# A helical minibinder against NusA

An exposed isoleucine, just ahead of a glycine-rich loop, marks this site on the probable transcription termination protein NusA from Methanomicrobiales. An 89-residue minibinder covers it and the charged residues nearby with its first two helices. All structures and binding effects here are computed predictions, with no experimental measurements behind them.

Target sequence: MERTIGFKERRYIEELRILTRATALDCIIDERFERVVYVIRQGDMGLAIGKKGENIRRLQNVLGKKVEMVEYADDIRQFISNMFKPAEVTGIEDAEKAGTVNIVVRQKGDLGVAIGKGGATIEKARLLLRRYHGLEIVDVRQEEKPVGQQ

Starting binder: DDDDDEEYFENVLSYAREMRGNRRALRIAIRIYLYWMQDDDDDDDGAGLSRIANLVFAAANGELDDDEIDELLDLLQRRLERRRRRRRR

This is the structural model for those sequences.
């Protein structure tokens, strides 16, 4: 396991635990999108967010940064699906180069949702998938449907 | 419904603008944009499409400088704005 957590990120993990009682497995400070991304232990999302989002808002106020949370999953397909919510991910395909993948979504509109404003969603997913699985996302595609014979 | 398409185009264009120094991100954004535009039969600006196609080829080959990338993104934005106005009328 080659993931490391810096001093500042460990402090943010502790702030989350103090404020919410949830456990974060990881914390990434994403300067480009001016956010902190937590990877939350499976089952702790409700605690982390809080009733009507009160905990995540309080945490954002304390940190002075936007906070995003992704629920961890041992299953890579579920973890990727969690990264892209609310876009509906239907699959992950090996791309041509070893270590690269395409993300497959169900609907045409899911393409834009998977990208997110300014690319915030896809870049979060690229960061996490690189960090946790050593894979690089190289495309997002709509699930193919048979072409009509007419 | 149709407003969904406009919002999702904006996400793709904003991605291209945010990440224009990253060839992979730019390629992803432009491919998705063109994939969406292939279904838009209401657009009859042939000269605009030819210019966009040429710039896309150059971008895919890493041949655009920052000014040319900005030109491409401006063309894509203007095209989206024209589509928006037509659908509002």
């Amino acid at each position: 396991m080659e993931r490391t957590i810096g001093f500042k990120e460990r402090r943010y993990i502790e702030e989350l635990r103090i404020l919410t009682r949830a456990t974060a497995l990881d914390c990434i400070i994403d300067e480009r999108f001016e956010r902190v991304v937590y990877v939350i232990r499976q089952g702790d999302m409700g605690l982390a967010i809080g009733k009507k989002g009160e905990n995540i808002r309080r945490l954002q106020n304390v940190l002075g940064k936007k906070v995003e949370m992704v629920e961890y999953a041992d299953d890579i397909r579920q973890f990727i699906s969690n990264m892209f919510k609310p876009a509906e991910v239907t699959g992950i395909e090996d791309a041509e180069k070893a270590g690269t993948v395409n993300i497959v979504v169900r609907q045409k509109g899911d393409l834009g949702v998977a990208i997110g404003k300014g690319g915030a969603t896809i870049e979060k997913a690229r960061l996490l998938l690189r960090r946790y699985h050593g894979l690089e996302i190289v495309d997002v595609r709509q699930e193919e449907k048979p072409v009509g014979q007419q | 419904d149709d407003d969904d398409d406009e919002e999702y185009f904006e996400n793709v264009l904003s991605y291209a603008r945010e990440m224009r120094g990253n060839r992979r991100a730019l390629r992803i954004a432009i491919r998705i944009y063109l994939y969406w535009m292939q279904d838009d039969d209401d657009d009859d600006d042939g000269a605009g499409l030819s210019r966009i196609a040429n710039l896309v080829f150059a971008a895919a080959n890493g041949e655009l400088d920052d000014d040319e990338i900005d030109e491409l993104l401006d063309l894509l934005q203007r095209r989206l704005e024209r589509r928006r106005r037509r659908r509002r009328r």

Each candidate carries binder mutations made on the best design so far and is compared with that design.

## The glycine-rich loop and its surroundings

Y15R replaces a helix 1 tyrosine that lies against the target's Ile115, Gly118, Gly119 and Ile122 and hydrogen-bonds to Glu123. The mutation is predicted to destabilize the complex greatly, and no reliable pose emerges. Arginine could pair with Glu123, but it probably cannot replace a flat ring resting on glycine backbone and aliphatic side chains.

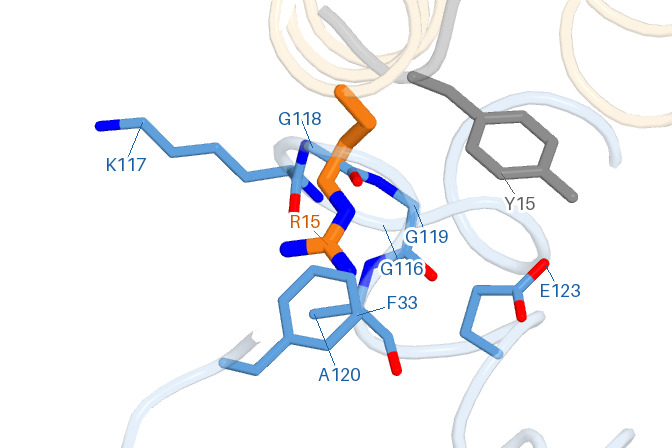
Y15R overlaid on the earlier pose near target Gly118, Gly119 and Glu123, with the old side chain gray, the new one orange and target residues blue. Throughout, dashed lines are the polar contacts of just the one model drawn; the text follows the consensus of the predictions, so the two can differ.

E18L+R24Y+R31P+D39Q changes binder residues that form salt bridges with the target's Arg32, Glu136, Asp139 and Lys108, respectively. Strong destabilization is predicted, leaving the binder's placement uncertain. The lost charge pairs and a proline inside helix 2 are both plausible causes.

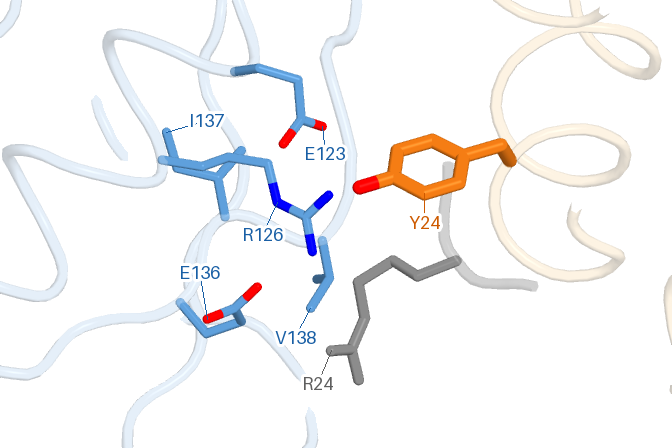
R24Y overlaid on the earlier pose, beside target Arg126, Glu136 and Val138.

I32T alters a helix 2 residue nestled against the target's Leu111 and Ile115. It is predicted to destabilize the complex and yields no dependable pose. In this background, the smaller, polar threonine may cover the hydrophobic pair less well.

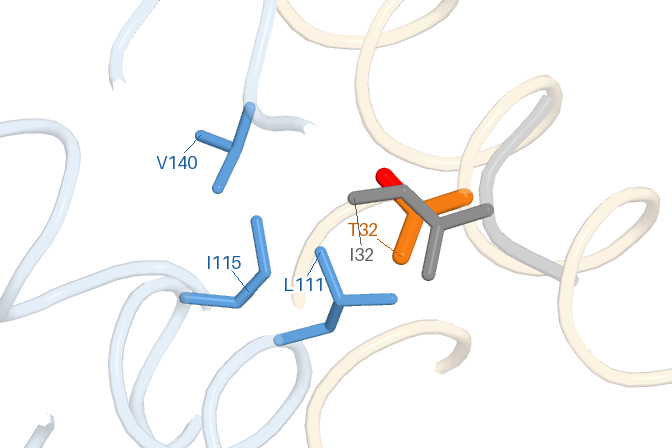
I32T with target Leu111, Ile115 and Val140.

In D2L+E18K+N22D, the binder's Asp2 has no stable partner, Glu18 forms a salt bridge with target Arg32, and Asn22 grazes target Arg126. This candidate is predicted to stabilize the complex and becomes the best design so far. Lys18 hydrogen-bonds to the Arg32 backbone, while Asp22 forms a salt bridge with Arg126 despite lying near the target's Glu123. That new pair may explain the gain, though no mutation is tested alone.

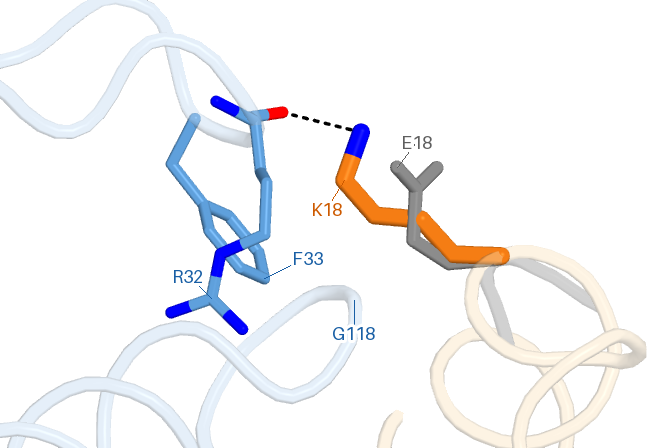
E18K with target Arg32, Phe33 and Gly118.

## The Lys108 edge and the binder's body

W36L trims a helix 2 tryptophan that now rests only on the target's Lys108. The change is predicted to stabilize the complex and is kept. Leucine retains that contact, suggesting that the large ring is unnecessary, but the contacts do not explain the gain.

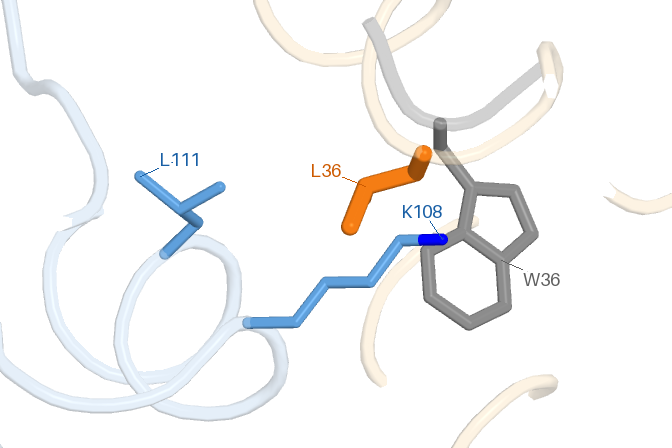
W36L beside target Lys108 and Leu111.

Y8S+Q38E+R89Q removes a helix 1 ring from the target's Gly109 and Gly112 and changes two binder residues without lasting target contacts. Together they are predicted to stabilize the complex, and all carry forward. Ser8 only brushes the glycines and no contact is added, so the cause is unclear.

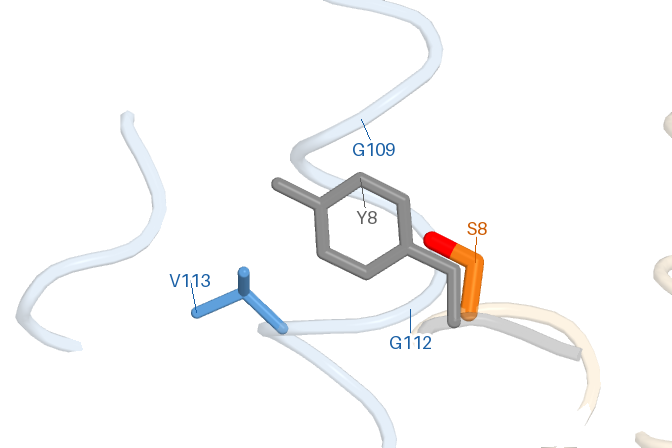
Y8S facing target Gly109, Gly112 and Val113.

S50A changes a helix 3 serine that has no steady hold on the target. Predicted stability is essentially unchanged, so serine stays. Alanine likewise finds no partner, which fits a position outside the interface.

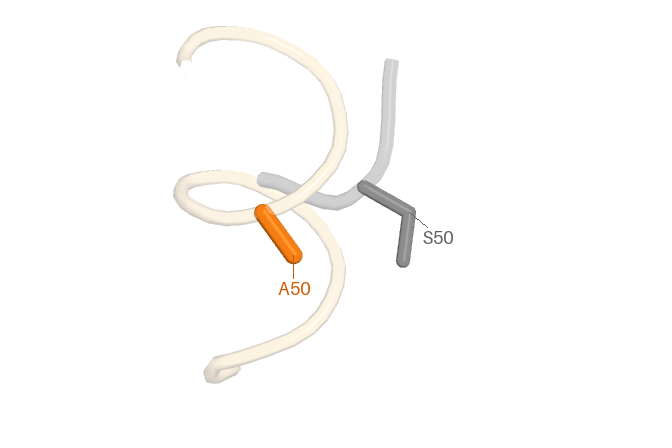
S50A, with the old binder overlaid on the new pose and no target residue close enough to draw.

## The hydrophobic patch and its polar rim

K18R+I32T+Y35Q changes the binder's Lys18, bonded to the target's Arg32 backbone; Ile32, on the hydrophobic pair; and Tyr35, which lies on target Leu111 and hydrogen-bonds to Gln142. The complex is predicted to be about as stable as before, and the mutations are dropped. Arg18 keeps the backbone bond, Thr32 touches Leu111 and Ile115, and Gln35 bonds to the target backbone at Val140 and Gln142. Since I32T alone was unfavorable earlier, these bonds or the changed background may compensate for it.

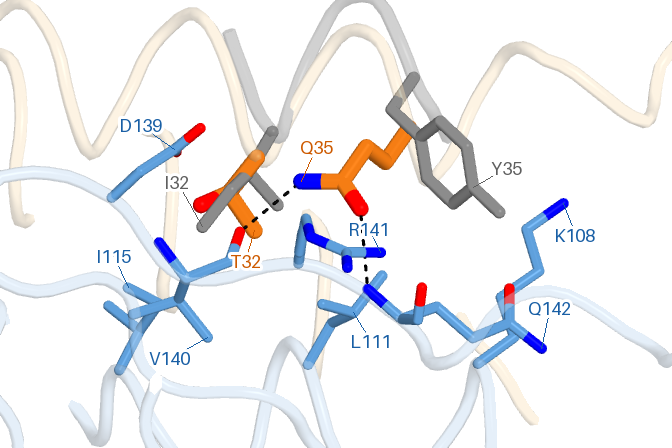
Y35Q and I32T near target Leu111, Ile115, Val140 and Gln142.

N11D+Y15M+D39E alters the binder's Asn11, which hydrogen-bonds to the target's Gly112 backbone, along with Tyr15 on the glycine-rich loop and Asp39, paired with target Lys108. The set is predicted to destabilize the complex severely, and its pose is unresolved. Losing the ring is a likely contributor, as with Y15R, and aspartate also lacks asparagine's side-chain hydrogen-bond donor.

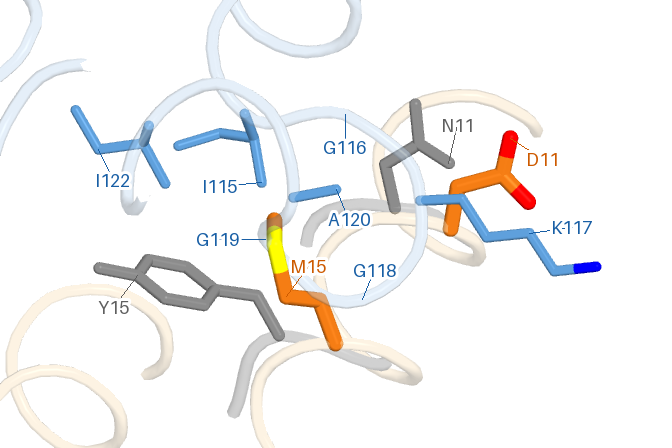
Y15M and N11D overlaid on the earlier pose, along target Ile115, Gly116, Gly118 and Ile122.

N11I+R24V+I32M+D39K revisits the binder's Asn11, Ile32 and Asp39 on the target helix running from Lys108 to Ile115, and shortens Arg24, which lies against target Arg126 and Val138. A large loss of stability is predicted. Val24 keeps its neighbors, but Ile11 loses the Gly112 bond, Met32 only skims Leu111, and Lys39 has no partner. Binder Ser14 and Lys18 lose their backbone bonds too, suggesting that helix 1 sits less snugly.

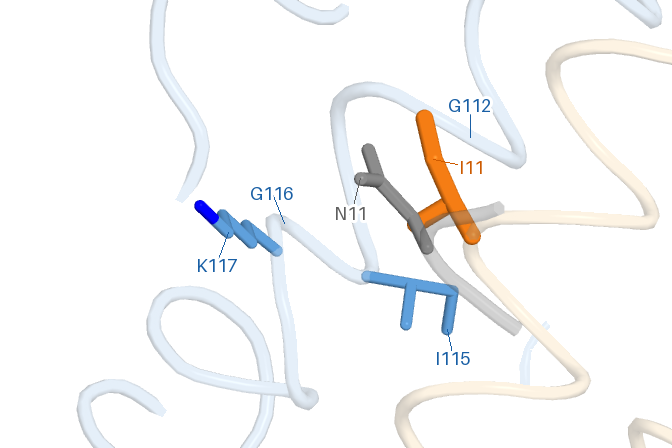
N11I with target Gly112, Ile115, Gly116 and Lys117.

In D5A+M19Y+R24V+D39S, the binder's Asp5 grazes target Lys108 and Asp39 pairs with it, while Met19 touches target Glu123 and Arg24 meets Arg126 and Val138. The predicted effect on stability is neutral, and the best design so far stands. Tyr19 also reaches target Phe33, Val24 preserves the packing, and Ser39 hydrogen-bonds to Lys108. These rim positions appear tolerant, making R24V an unlikely sole cause of the preceding loss.

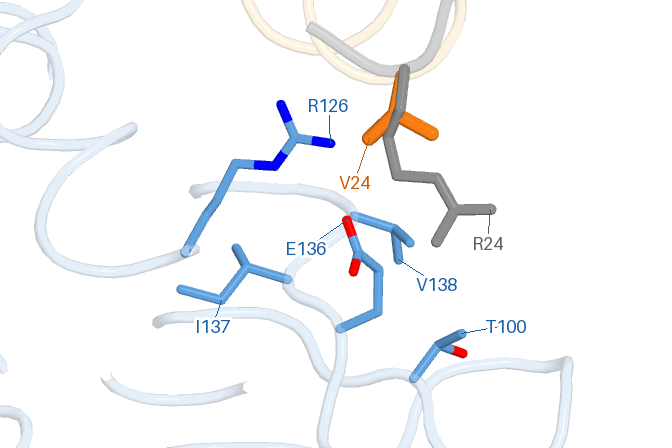
R24V near target Arg126, Glu136 and Val138.

D22Y replaces the binder loop aspartate that pairs with the target's Arg126. On its own, it is predicted to destabilize the complex sharply, with no trustworthy pose. Loss of the salt bridge, a bulky ring in the loop, or both could be responsible.

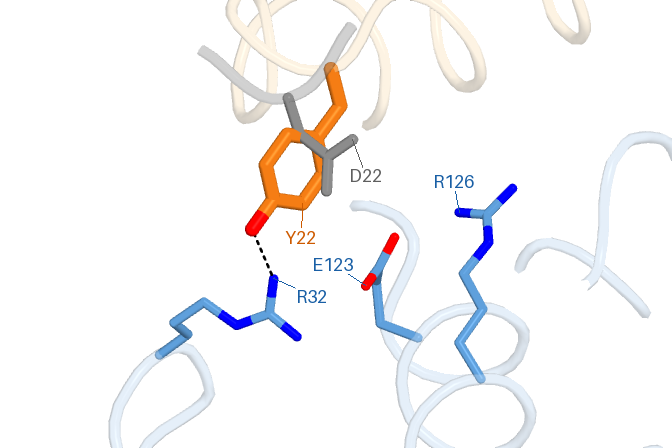
D22Y among target Arg32, Glu123 and Arg126.

## The target strand and the helices behind the binding face

V12W+R31N+D39E enlarges the binder's Val12, which just reaches target Ile115, and lengthens Asp39, the partner of target Lys108. It also shortens Arg31, which pairs with target Asp139 and bonds to the Val140 backbone. The complex is predicted to be far less stable, and no clear pose is found. Tryptophan may crowd the interface, and asparagine is probably too short to reach the strand, but the effects cannot be separated.

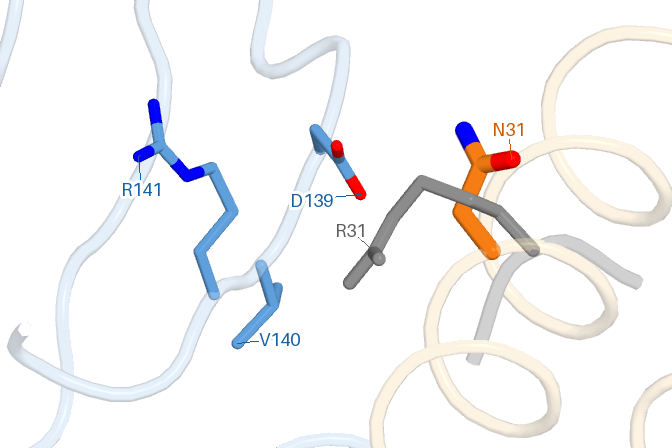
R31N opposite target Asp139, Val140 and Arg141.

Y35W enlarges the helix 2 ring that rests on the target's Leu111 and bonds to Gln142. This is predicted to destabilize the complex heavily. Tryptophan makes only glancing contact with either residue and loses the hydrogen bond. Given that glutamine was tolerated in combination, fit and hydrogen bonding seem to matter more here than aromaticity.

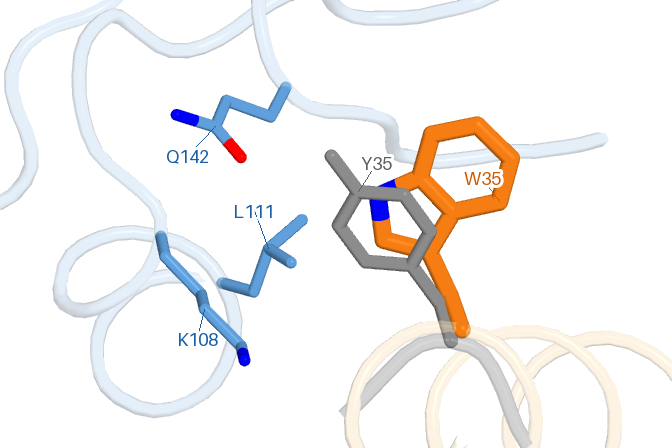
Y35W with target Lys108, Leu111 and Gln142.

D5K+I32L+Y35E changes the binder's Asp5, at the fringe of target Lys108; Ile32, on Leu111 and Ile115; and Tyr35, bonded to Gln142. The prediction is a much less stable complex. Lys5 has no lasting contact, but Leu32 adds target Val140 to its neighbors and Glu35 forms a salt bridge with Lys108. These additions may not repay the lost Gln142 bond and the cost of a charge against Leu111.

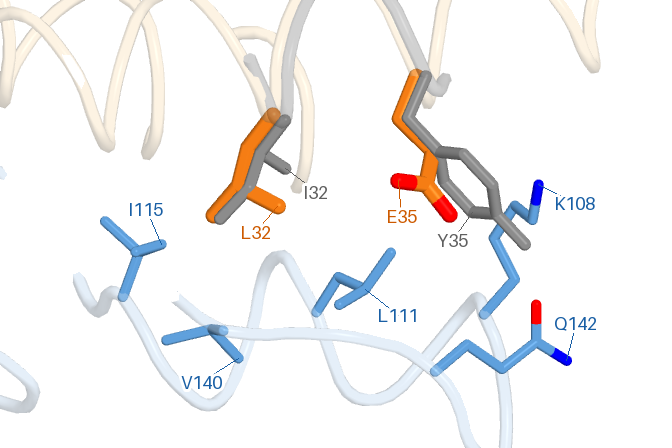
I32L and Y35E near target Lys108, Leu111, Val140 and Gln142.

D3E+I30L+F57E+R79K changes one residue in each binder helix, none in steady contact with the target. The combination is predicted to stabilize the complex and is kept. The new residues also stay off the target, so contacts offer no explanation; an effect on the binder's own fold or charge is possible.

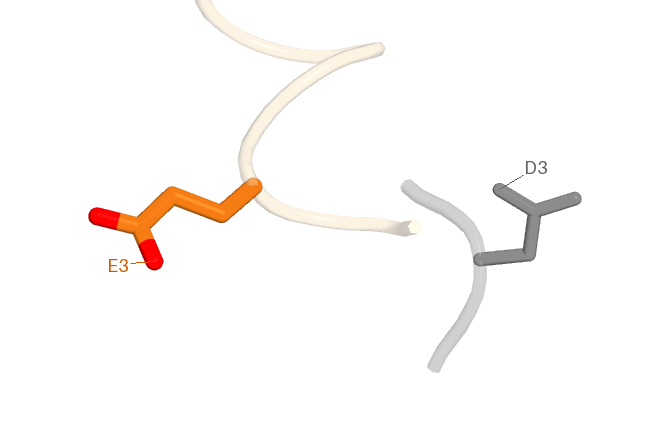
D3E, with the old binder overlaid on the new pose and no target residue near enough to show.

## The whole interface

The best design overall carries D2L+D3E+Y8S+E18K+N22D+I30L+W36L+Q38E+F57E+R79K+R89Q. Its interface is modelled with confidence, and its complex is predicted to be far more stable than the starting one.

Final binder: DLEDDEESFENVLSYARKMRGDRRALRIALRIYLYLMEDDDDDDDGAGLSRIANLVEAAANGELDDDEIDELLDLLQRKLERRRRRRRQ

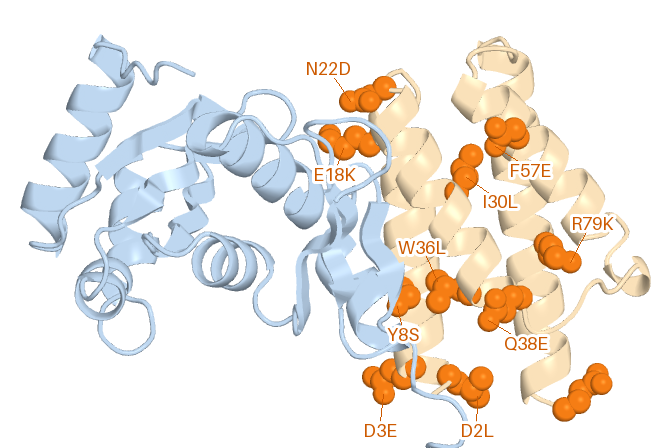
The final complex, with the target pale blue, the binder pale orange and side chains that differ from the start as orange spheres.

On helix 1, the predictions favor Tyr15 lying across the target's Ile115 and glycine-rich loop while bonding to Glu123. Around it, the binder's Asn11, Ser14 and Lys18 supply hydrogen bonds to target backbone. On helix 2, they favor Ile32 against Leu111 and Ile115, a residue at position 35 that hydrogen-bonds to Gln142, and leucine over tryptophan at position 36. At the rim, the favored design pairs binder Asp22 with target Arg126 and binder Arg31 with target Asp139, while binder positions 19, 24 and 39 appear more forgiving.

The clearest predicted liabilities in the binder are arginine at position 15, tyrosine at 22 and tryptophan at 35. Threonine at 32 is a milder one that seems to depend on context. Replacing Asn11 or Arg31, or putting an acid at position 35, also looks unfavorable, although that evidence comes only from combined mutations.